The binder, an antibody Fv, covered a stretch of strands, their adjoining loops and one face of a helix on a DUF1508 domain-containing protein from Cyanobacteriota. Every structure and every effect on binding described here was computed, not measured.

Target sequence: MPIVRIHQIVVLQEYLLLVFHTNSTGWQFRVTNSTGKVFGMQLAYETPDAAERVGRNWIDYRCNFRSQK

Starting design: VH: EVQLLESGGGVVQPGGSLRLSCAASGFIILVYPMNWVRQAPGRGLEWVSAIDPFDGPAYYADSVKGRFTISRDNSKNTLYLQMNSLRAEDTAVYYCAKLNDGWIDDDDEYYMAYWGQGTLVTVSS VL: DIVMTQSPLSLPVTPGEPASISCRSSQSLLSFDGNNLLDWYLQKPGQSPQLLIYLASNRASGVPDRFSGSGSGTDFTLKISRVEAEDVGVYYCMQSFRNPKTFGQGTRLEIK

Binder residues carry H: or L: for the heavy or light chain, and target residues have no prefix. Numbering is sequential along each chain.

At the start, CDR-H3 paired its backbone with Gly40 and Gln42, CDR-H2 leaned on the helix around Tyr61, and CDR-L1 reached Phe20 and Arg30.

## Step 1: Three heavy-chain loops

The first variant had alanine in place of H:Pro33, valine in place of H:Tyr59, proline in place of H:Asp101 and aspartate in place of H:Gly102. The glycine had hydrogen-bonded to Gln42, while the others only grazed the target. Predicted affinity was essentially unchanged, and the start remained the running best. H:Asp102 lay against Met41 and Leu43 and kept the backbone pairing, which apparently did not require glycine.

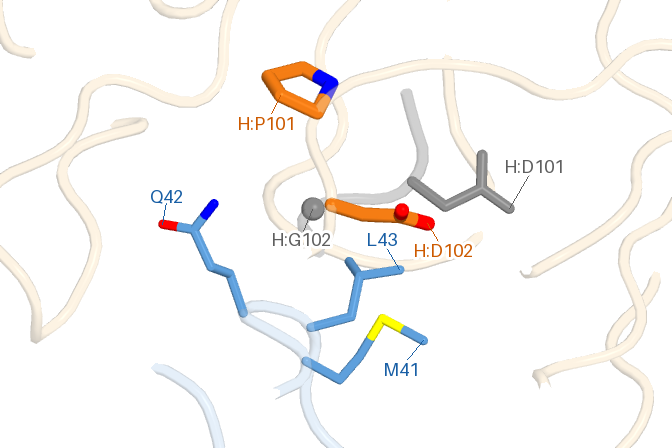
Aspartate in place of H:Gly102 and proline in place of H:Asp101, with old side chains gray, new ones orange, and target residues Met41, Gln42 and Leu43 blue. These views use one predicted model apiece and draw its polar contacts as dashes; some don't hold up in repeat predictions, and the text doesn't count them.

## Step 2: Two aspartates and an asparagine

Glutamate went in place of H:Asp52, which had hydrogen-bonded to Tyr45, with leucine in place of H:Asp101 and proline in place of L:Asn99, both of which had brushed Leu43. Predicted binding held level, and nothing was kept. The Tyr45 bond disappeared, suggesting that it had contributed little here.

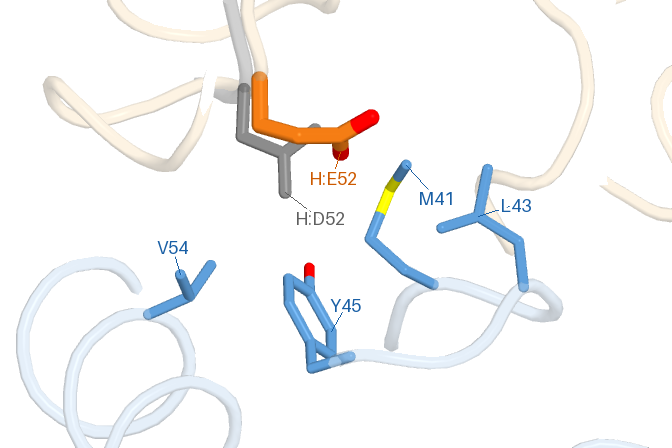
Glutamate in place of H:Asp52, with Met41, Leu43 and Tyr45.

## Step 3: Around Arg30

This step put phenylalanine in place of H:Tyr32, leucine in place of H:Ile104 and asparagine in place of L:Asp33. The tyrosine had no lasting contact, the isoleucine had touched Arg30, Phe39, Gly40 and Gln42, and the aspartate had formed a salt bridge with Arg30. The variant was predicted to bind more weakly. It could not be placed reliably on the target, so the lost charge opposite Arg30 was only a possible cause.

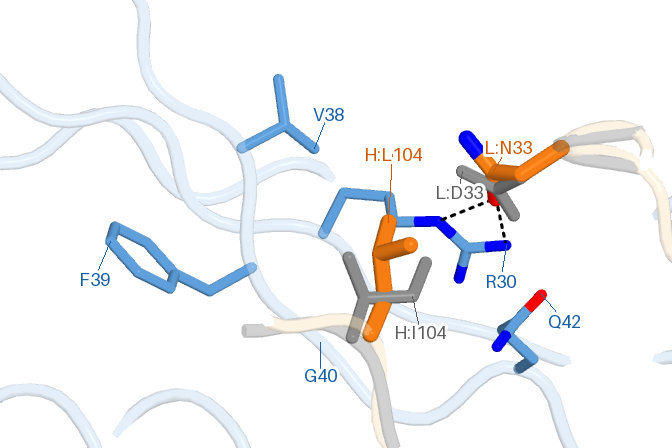
Leucine in place of H:Ile104 and asparagine in place of L:Asp33, with Arg30, Phe39 and Gly40.

## Step 4: Mostly CDR-L1

Alanine went in place of L:Ser31, lysine in place of L:Phe32 and methionine in place of L:Asp33, whose respective partners had included Gln42, Phe20 and Arg30. Leucine also went in place of H:Pro53, which had skimmed Met41 and Val54. Predicted affinity decreased. No dependable binding geometry emerged, perhaps because three neighbouring contacts were altered together.

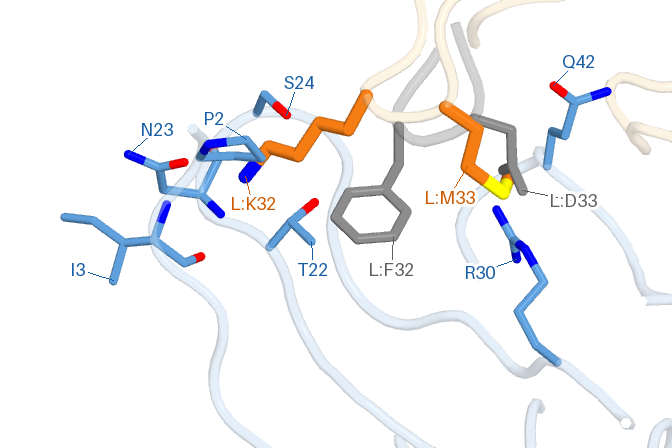
Lysine in place of L:Phe32 and methionine in place of L:Asp33, overlaid on the earlier pose with Thr22 and Arg30.

## Step 5: Helix and Gln42 contacts

Tyrosine came in place of H:Phe54, which had rested on Asn57, Trp58 and Tyr61, and serine in place of H:Asp105, which had met Phe39 and Arg62. Two partners of Gln42 also changed, with lysine in place of H:Gly102 and asparagine in place of L:Leu37. Weaker binding was predicted. The modelled complex was too uncertain to implicate any one mutation.

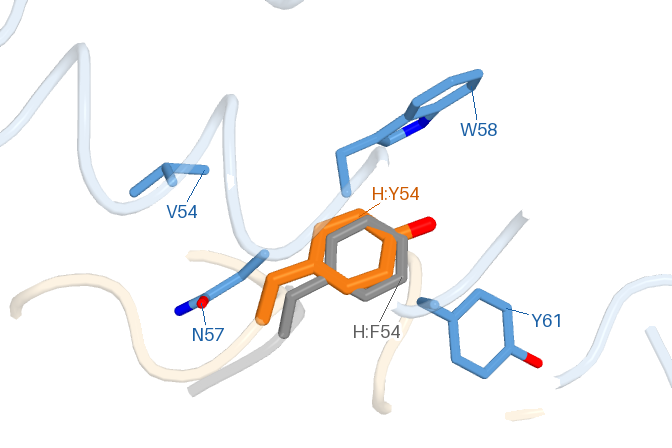
Tyrosine in place of H:Phe54, with Asn57, Trp58 and Tyr61.

## Step 6: Three charged residues

The mutations were glutamate in place of H:Asp106, tyrosine in place of L:Asp33 and proline in place of L:Arg98. The originals had bonded to Lys37, Arg30 and the Ser24 backbone, respectively. Predicted affinity fell. No trustworthy pose was found, though tyrosine lacks aspartate's charge and proline cannot donate a hydrogen bond, and either might have mattered.

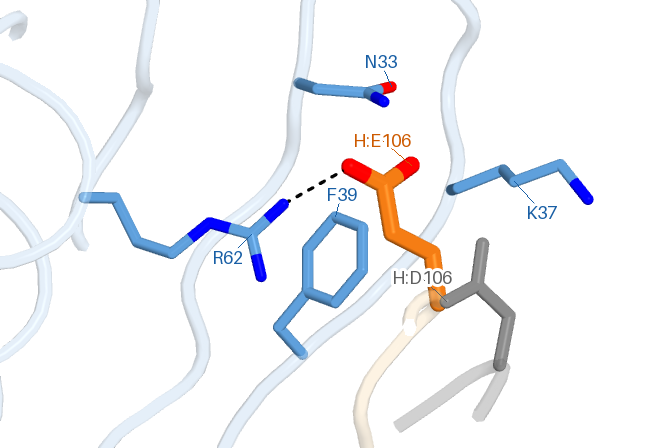
Glutamate in place of H:Asp106, with Lys37, Phe39 and Arg62.

## Step 7: A stretch of CDR-H2

This variant carried glutamate in place of H:Asp52, valine in place of H:Pro53 and lysine in place of H:Phe54. The old trio had bonded to Tyr45, grazed Val54 and covered Asn57, Trp58 and Tyr61. The variant was predicted to bind more tightly and became the running best.

The pose shifted, bringing H:Glu52 onto Val54, H:Val53 onto Asn57 and H:Val31 onto Phe65, while H:Lys54 lay along Asn57 and Tyr61. Removing the rigid proline may have let the loop settle differently on the helix, with lysine's long hydrocarbon stem supplying packing, but no mutation was tested alone.

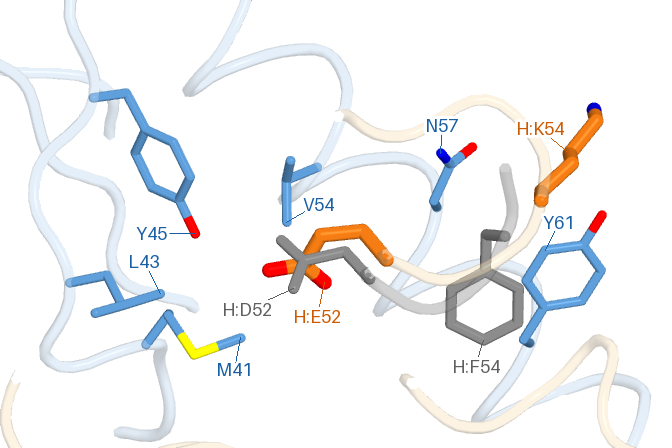
Lysine in place of H:Phe54 and glutamate in place of H:Asp52, with Val54, Asn57 and Tyr61 and the old binder overlaid on the new pose.

## Step 8: CDR-H2 and CDR-H3

Proline returned in place of H:Val53, which had touched Asn57. With it came asparagine in place of H:Asp101, leucine in place of H:Ile104 and aspartate in place of H:Tyr110, at positions that had grazed Met41, paired with Gly40 and grazed Arg62, respectively. Predicted affinity decreased. H:Asn101 met Met41, H:Leu104 reached Val38 and Phe39, and H:Asp110 bridged to Arg66. Looser contact with Asn57 and lost light-chain packing may have outweighed those gains.

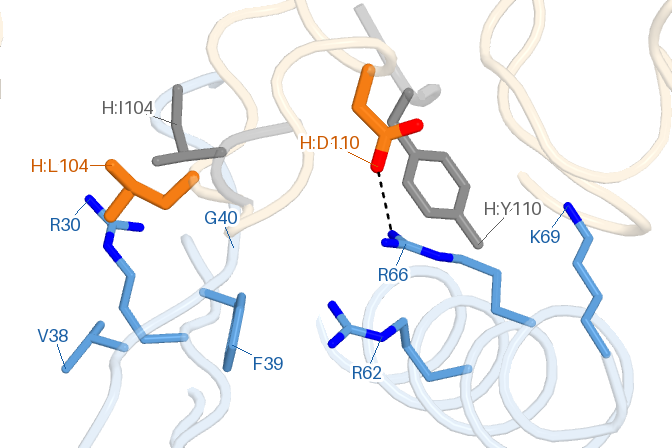
Leucine in place of H:Ile104 and aspartate in place of H:Tyr110, with Val38, Phe39 and Arg66.

## Step 9: Around Met41

Tyrosine in place of H:Glu52, which had rested on Val54, accompanied asparagine in place of H:Asp101 near Met41 and leucine in place of H:Ile104 at Gly40. This combination was predicted to bind more weakly. The tyrosine settled on Met41 and Leu43, while helix contacts at Asn57 and Phe65 were lost. The two mutations shared with step 8 were plausible but unproven causes.

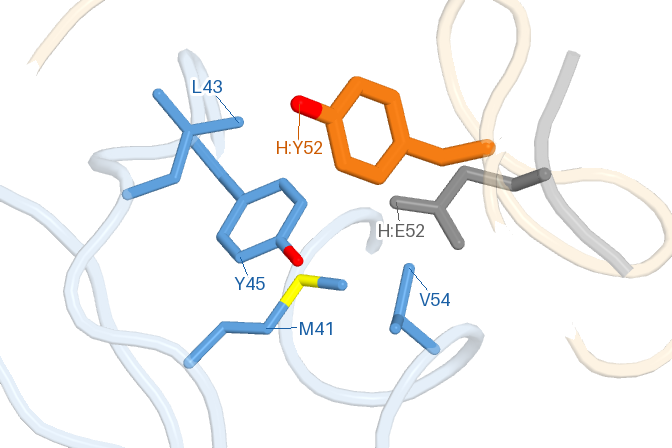
Tyrosine in place of H:Glu52, with Met41, Leu43 and Val54.

## Step 10: One position in CDR-L3

The only mutation was arginine in place of L:Asn99, which had scarcely reached Leu43. Predicted affinity increased, making this the running best. The arginine lay against Leu43 and hydrogen-bonded to the Ala44 backbone. Its length probably let it span a gap that asparagine could not, offering both a nonpolar stem and a hydrogen-bonding tip.

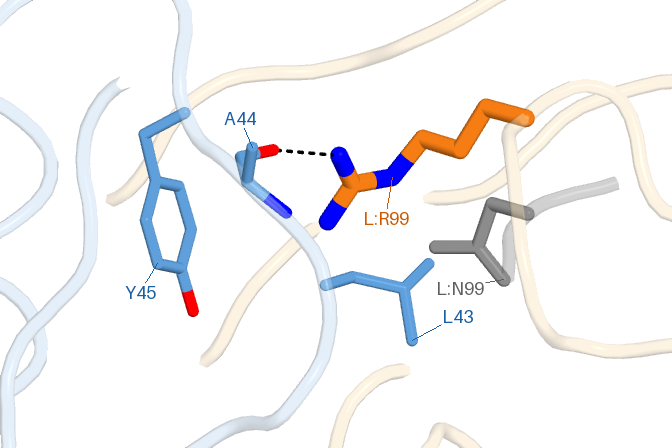
Arginine in place of L:Asn99, with Leu43, Ala44 and Tyr45.

## Step 11: Four polar contacts

Asparagine went in place of H:Asp55, a partner of Arg53 and Asn57, and tryptophan in place of H:Asp105, by then engaging Trp58, Arg62 and Arg66. The light chain took asparagine in place of L:Ser31 and lysine in place of L:Arg98, which had bonded to Gln42 and Ser24. Predicted affinity dropped sharply.

H:Asn55 preserved its contacts, but H:Trp105 kept only packing on Trp58. Both light-chain hydrogen bonds vanished, as did the pairing of H:Gly102 with Gln42. The bulky tryptophan may have displaced CDR-H3, although its share of the loss was unclear.

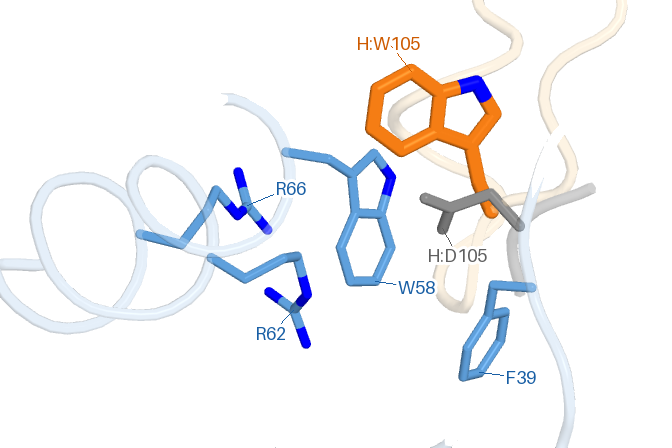
Tryptophan in place of H:Asp105, with Trp58, Arg62 and Arg66.

## Step 12: Further along CDR-H3

Tryptophan was tried in place of H:Asp108, which had no persistent target contact. The result was predicted to bind more weakly. The tryptophan found no partner either, yet H:Asp105 and H:Asp106 lost their salt bridges to Arg66, suggesting an indirect effect on loop shape or charge.

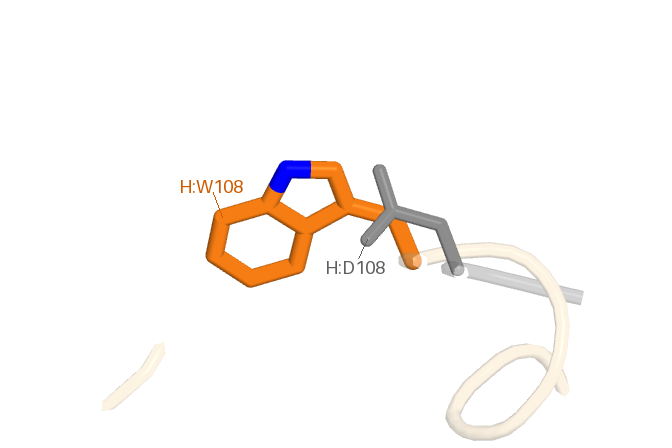
Tryptophan in place of H:Asp108, with no target residue near enough to draw.

## Step 13: Across the heavy chain

Leucine came in place of H:Val31, which had touched Tyr61, and histidine in place of H:Asp55, which had held Arg53 and Asn57. Phenylalanine went in place of H:Trp103, previously against Phe29, Gly40, Met41, Val54 and Trp58, and serine in place of H:Asp105, the partner of Trp58, Arg62 and Arg66. Tighter binding was predicted, and all four entered the running best.

H:Leu31 spanned Tyr61 and Phe65, while H:His55 made no steady contact. H:Phe103 touched Met41 and joined H:Ser105 and H:Tyr110 around Phe39. Packing on these aromatic residues may have more than repaid the lost salt bridges.

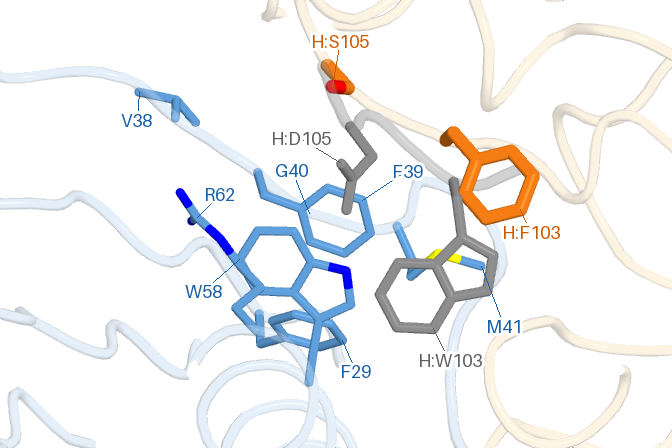
Phenylalanine in place of H:Trp103 and serine in place of H:Asp105, with Phe39, Met41 and Trp58.

## Step 14: The ring at H:103

Tryptophan was restored in place of H:Phe103, which had sat on Phe39 and Met41. Predicted affinity decreased, isolating a preference for phenylalanine in this setting. Tryptophan touched the same two residues, and only the contact of H:Pro57 with Val54 was lost, so the contacts explained little. The smaller ring may have fitted more easily.

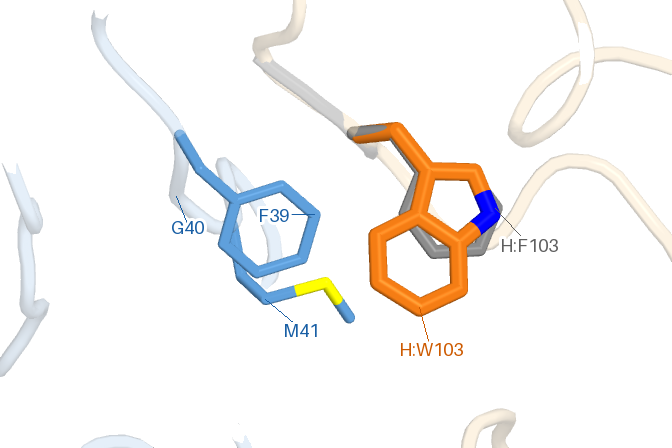
Tryptophan in place of H:Phe103, with Phe39, Gly40 and Met41.

## Step 15: The helix and Ser24

This step placed serine in place of H:Leu30, threonine in place of H:Pro57 and lysine in place of L:Arg98. Their partners had been Tyr61, Val54 and the Ser24 backbone. The variant was predicted to bind far more weakly. Both helix contacts faded, probably because small polar side chains suited those nonpolar spots poorly. As in step 11, lysine failed to reproduce arginine's hydrogen bond.

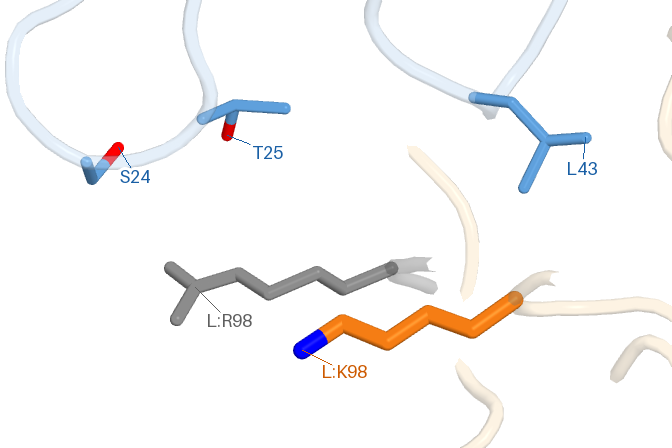
Lysine in place of L:Arg98, with Ser24, Thr25 and Leu43.

## Step 16: Contacts on both chains

The heavy chain received methionine in place of H:Lys54, which had met Asn57 and Tyr61, and phenylalanine in place of H:Ile104, the partner of Gly40. Glutamine went in place of L:Asp33, opposite Arg30, and glycine in place of L:Arg99, beside Leu43 and Ala44. Predicted affinity decreased greatly. No reliable complex emerged, though losing both the aspartate's charge and the arginine's reach plausibly contributed.

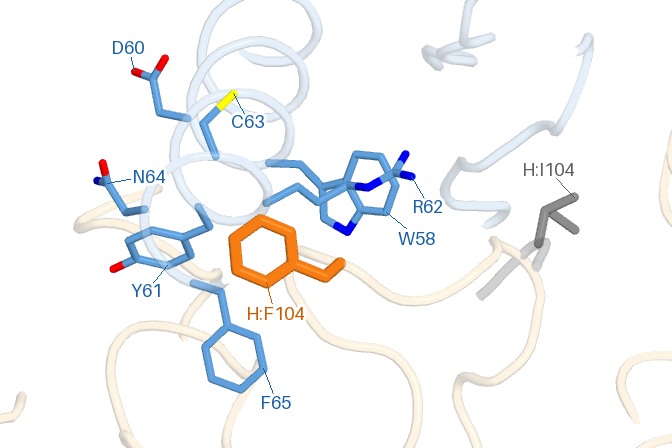
Phenylalanine in place of H:Ile104, overlaid on the earlier pose with Trp58, Tyr61 and Arg62.

## The overall best

The design from step 13 finished best, carrying the mutations of steps 7, 10 and 13. It was predicted to bind far more tightly than the start, with moderate confidence in its modelled interface.

Final design: VH: EVQLLESGGGVVQPGGSLRLSCAASGFIILLYPMNWVRQAPGRGLEWVSAIEVKHGPAYYADSVKGRFTISRDNSKNTLYLQMNSLRAEDTAVYYCAKLNDGFISDDDEYYMAYWGQGTLVTVSS VL: DIVMTQSPLSLPVTPGEPASISCRSSQSLLSFDGNNLLDWYLQKPGQSPQLLIYLASNRASGVPDRFSGSGSGTDFTLKISRVEAEDVGVYYCMQSFRRPKTFGQGTRLEIK

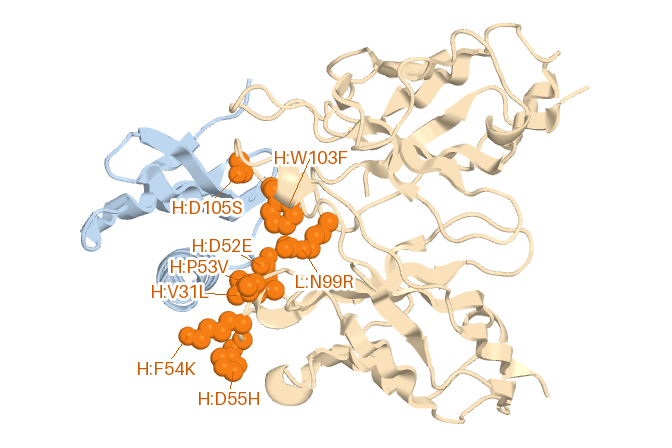
The final complex, with the target pale blue, the binder pale orange and side chains that differ from the start as orange spheres.

The predictions favored a CDR-H3 whose backbone paired with Gln42 and Gly40 through H:102 and H:104, with phenylalanine rather than tryptophan at H:103 against Phe39 and Met41. They also favored arginine at L:99, reaching Leu43 and Ala44. Single mutations supported both side-chain choices.

Evidence from grouped mutations pointed to leucines at H:30 and H:31 on the aromatic face of the helix, along with glutamate, valine and lysine at H:52 to H:54 and proline at H:57. It likewise supported aspartate at L:33 opposite Arg30 and arginine at L:98 for the Ser24 backbone.

The changes to avoid were tryptophan at H:108 and, less certainly, tryptophan at H:105 or small polar residues at H:30 and H:57. Every variant that replaced L:Asp33, L:Arg98 or H:Ile104 was also predicted to bind more weakly, although none of those positions was changed alone.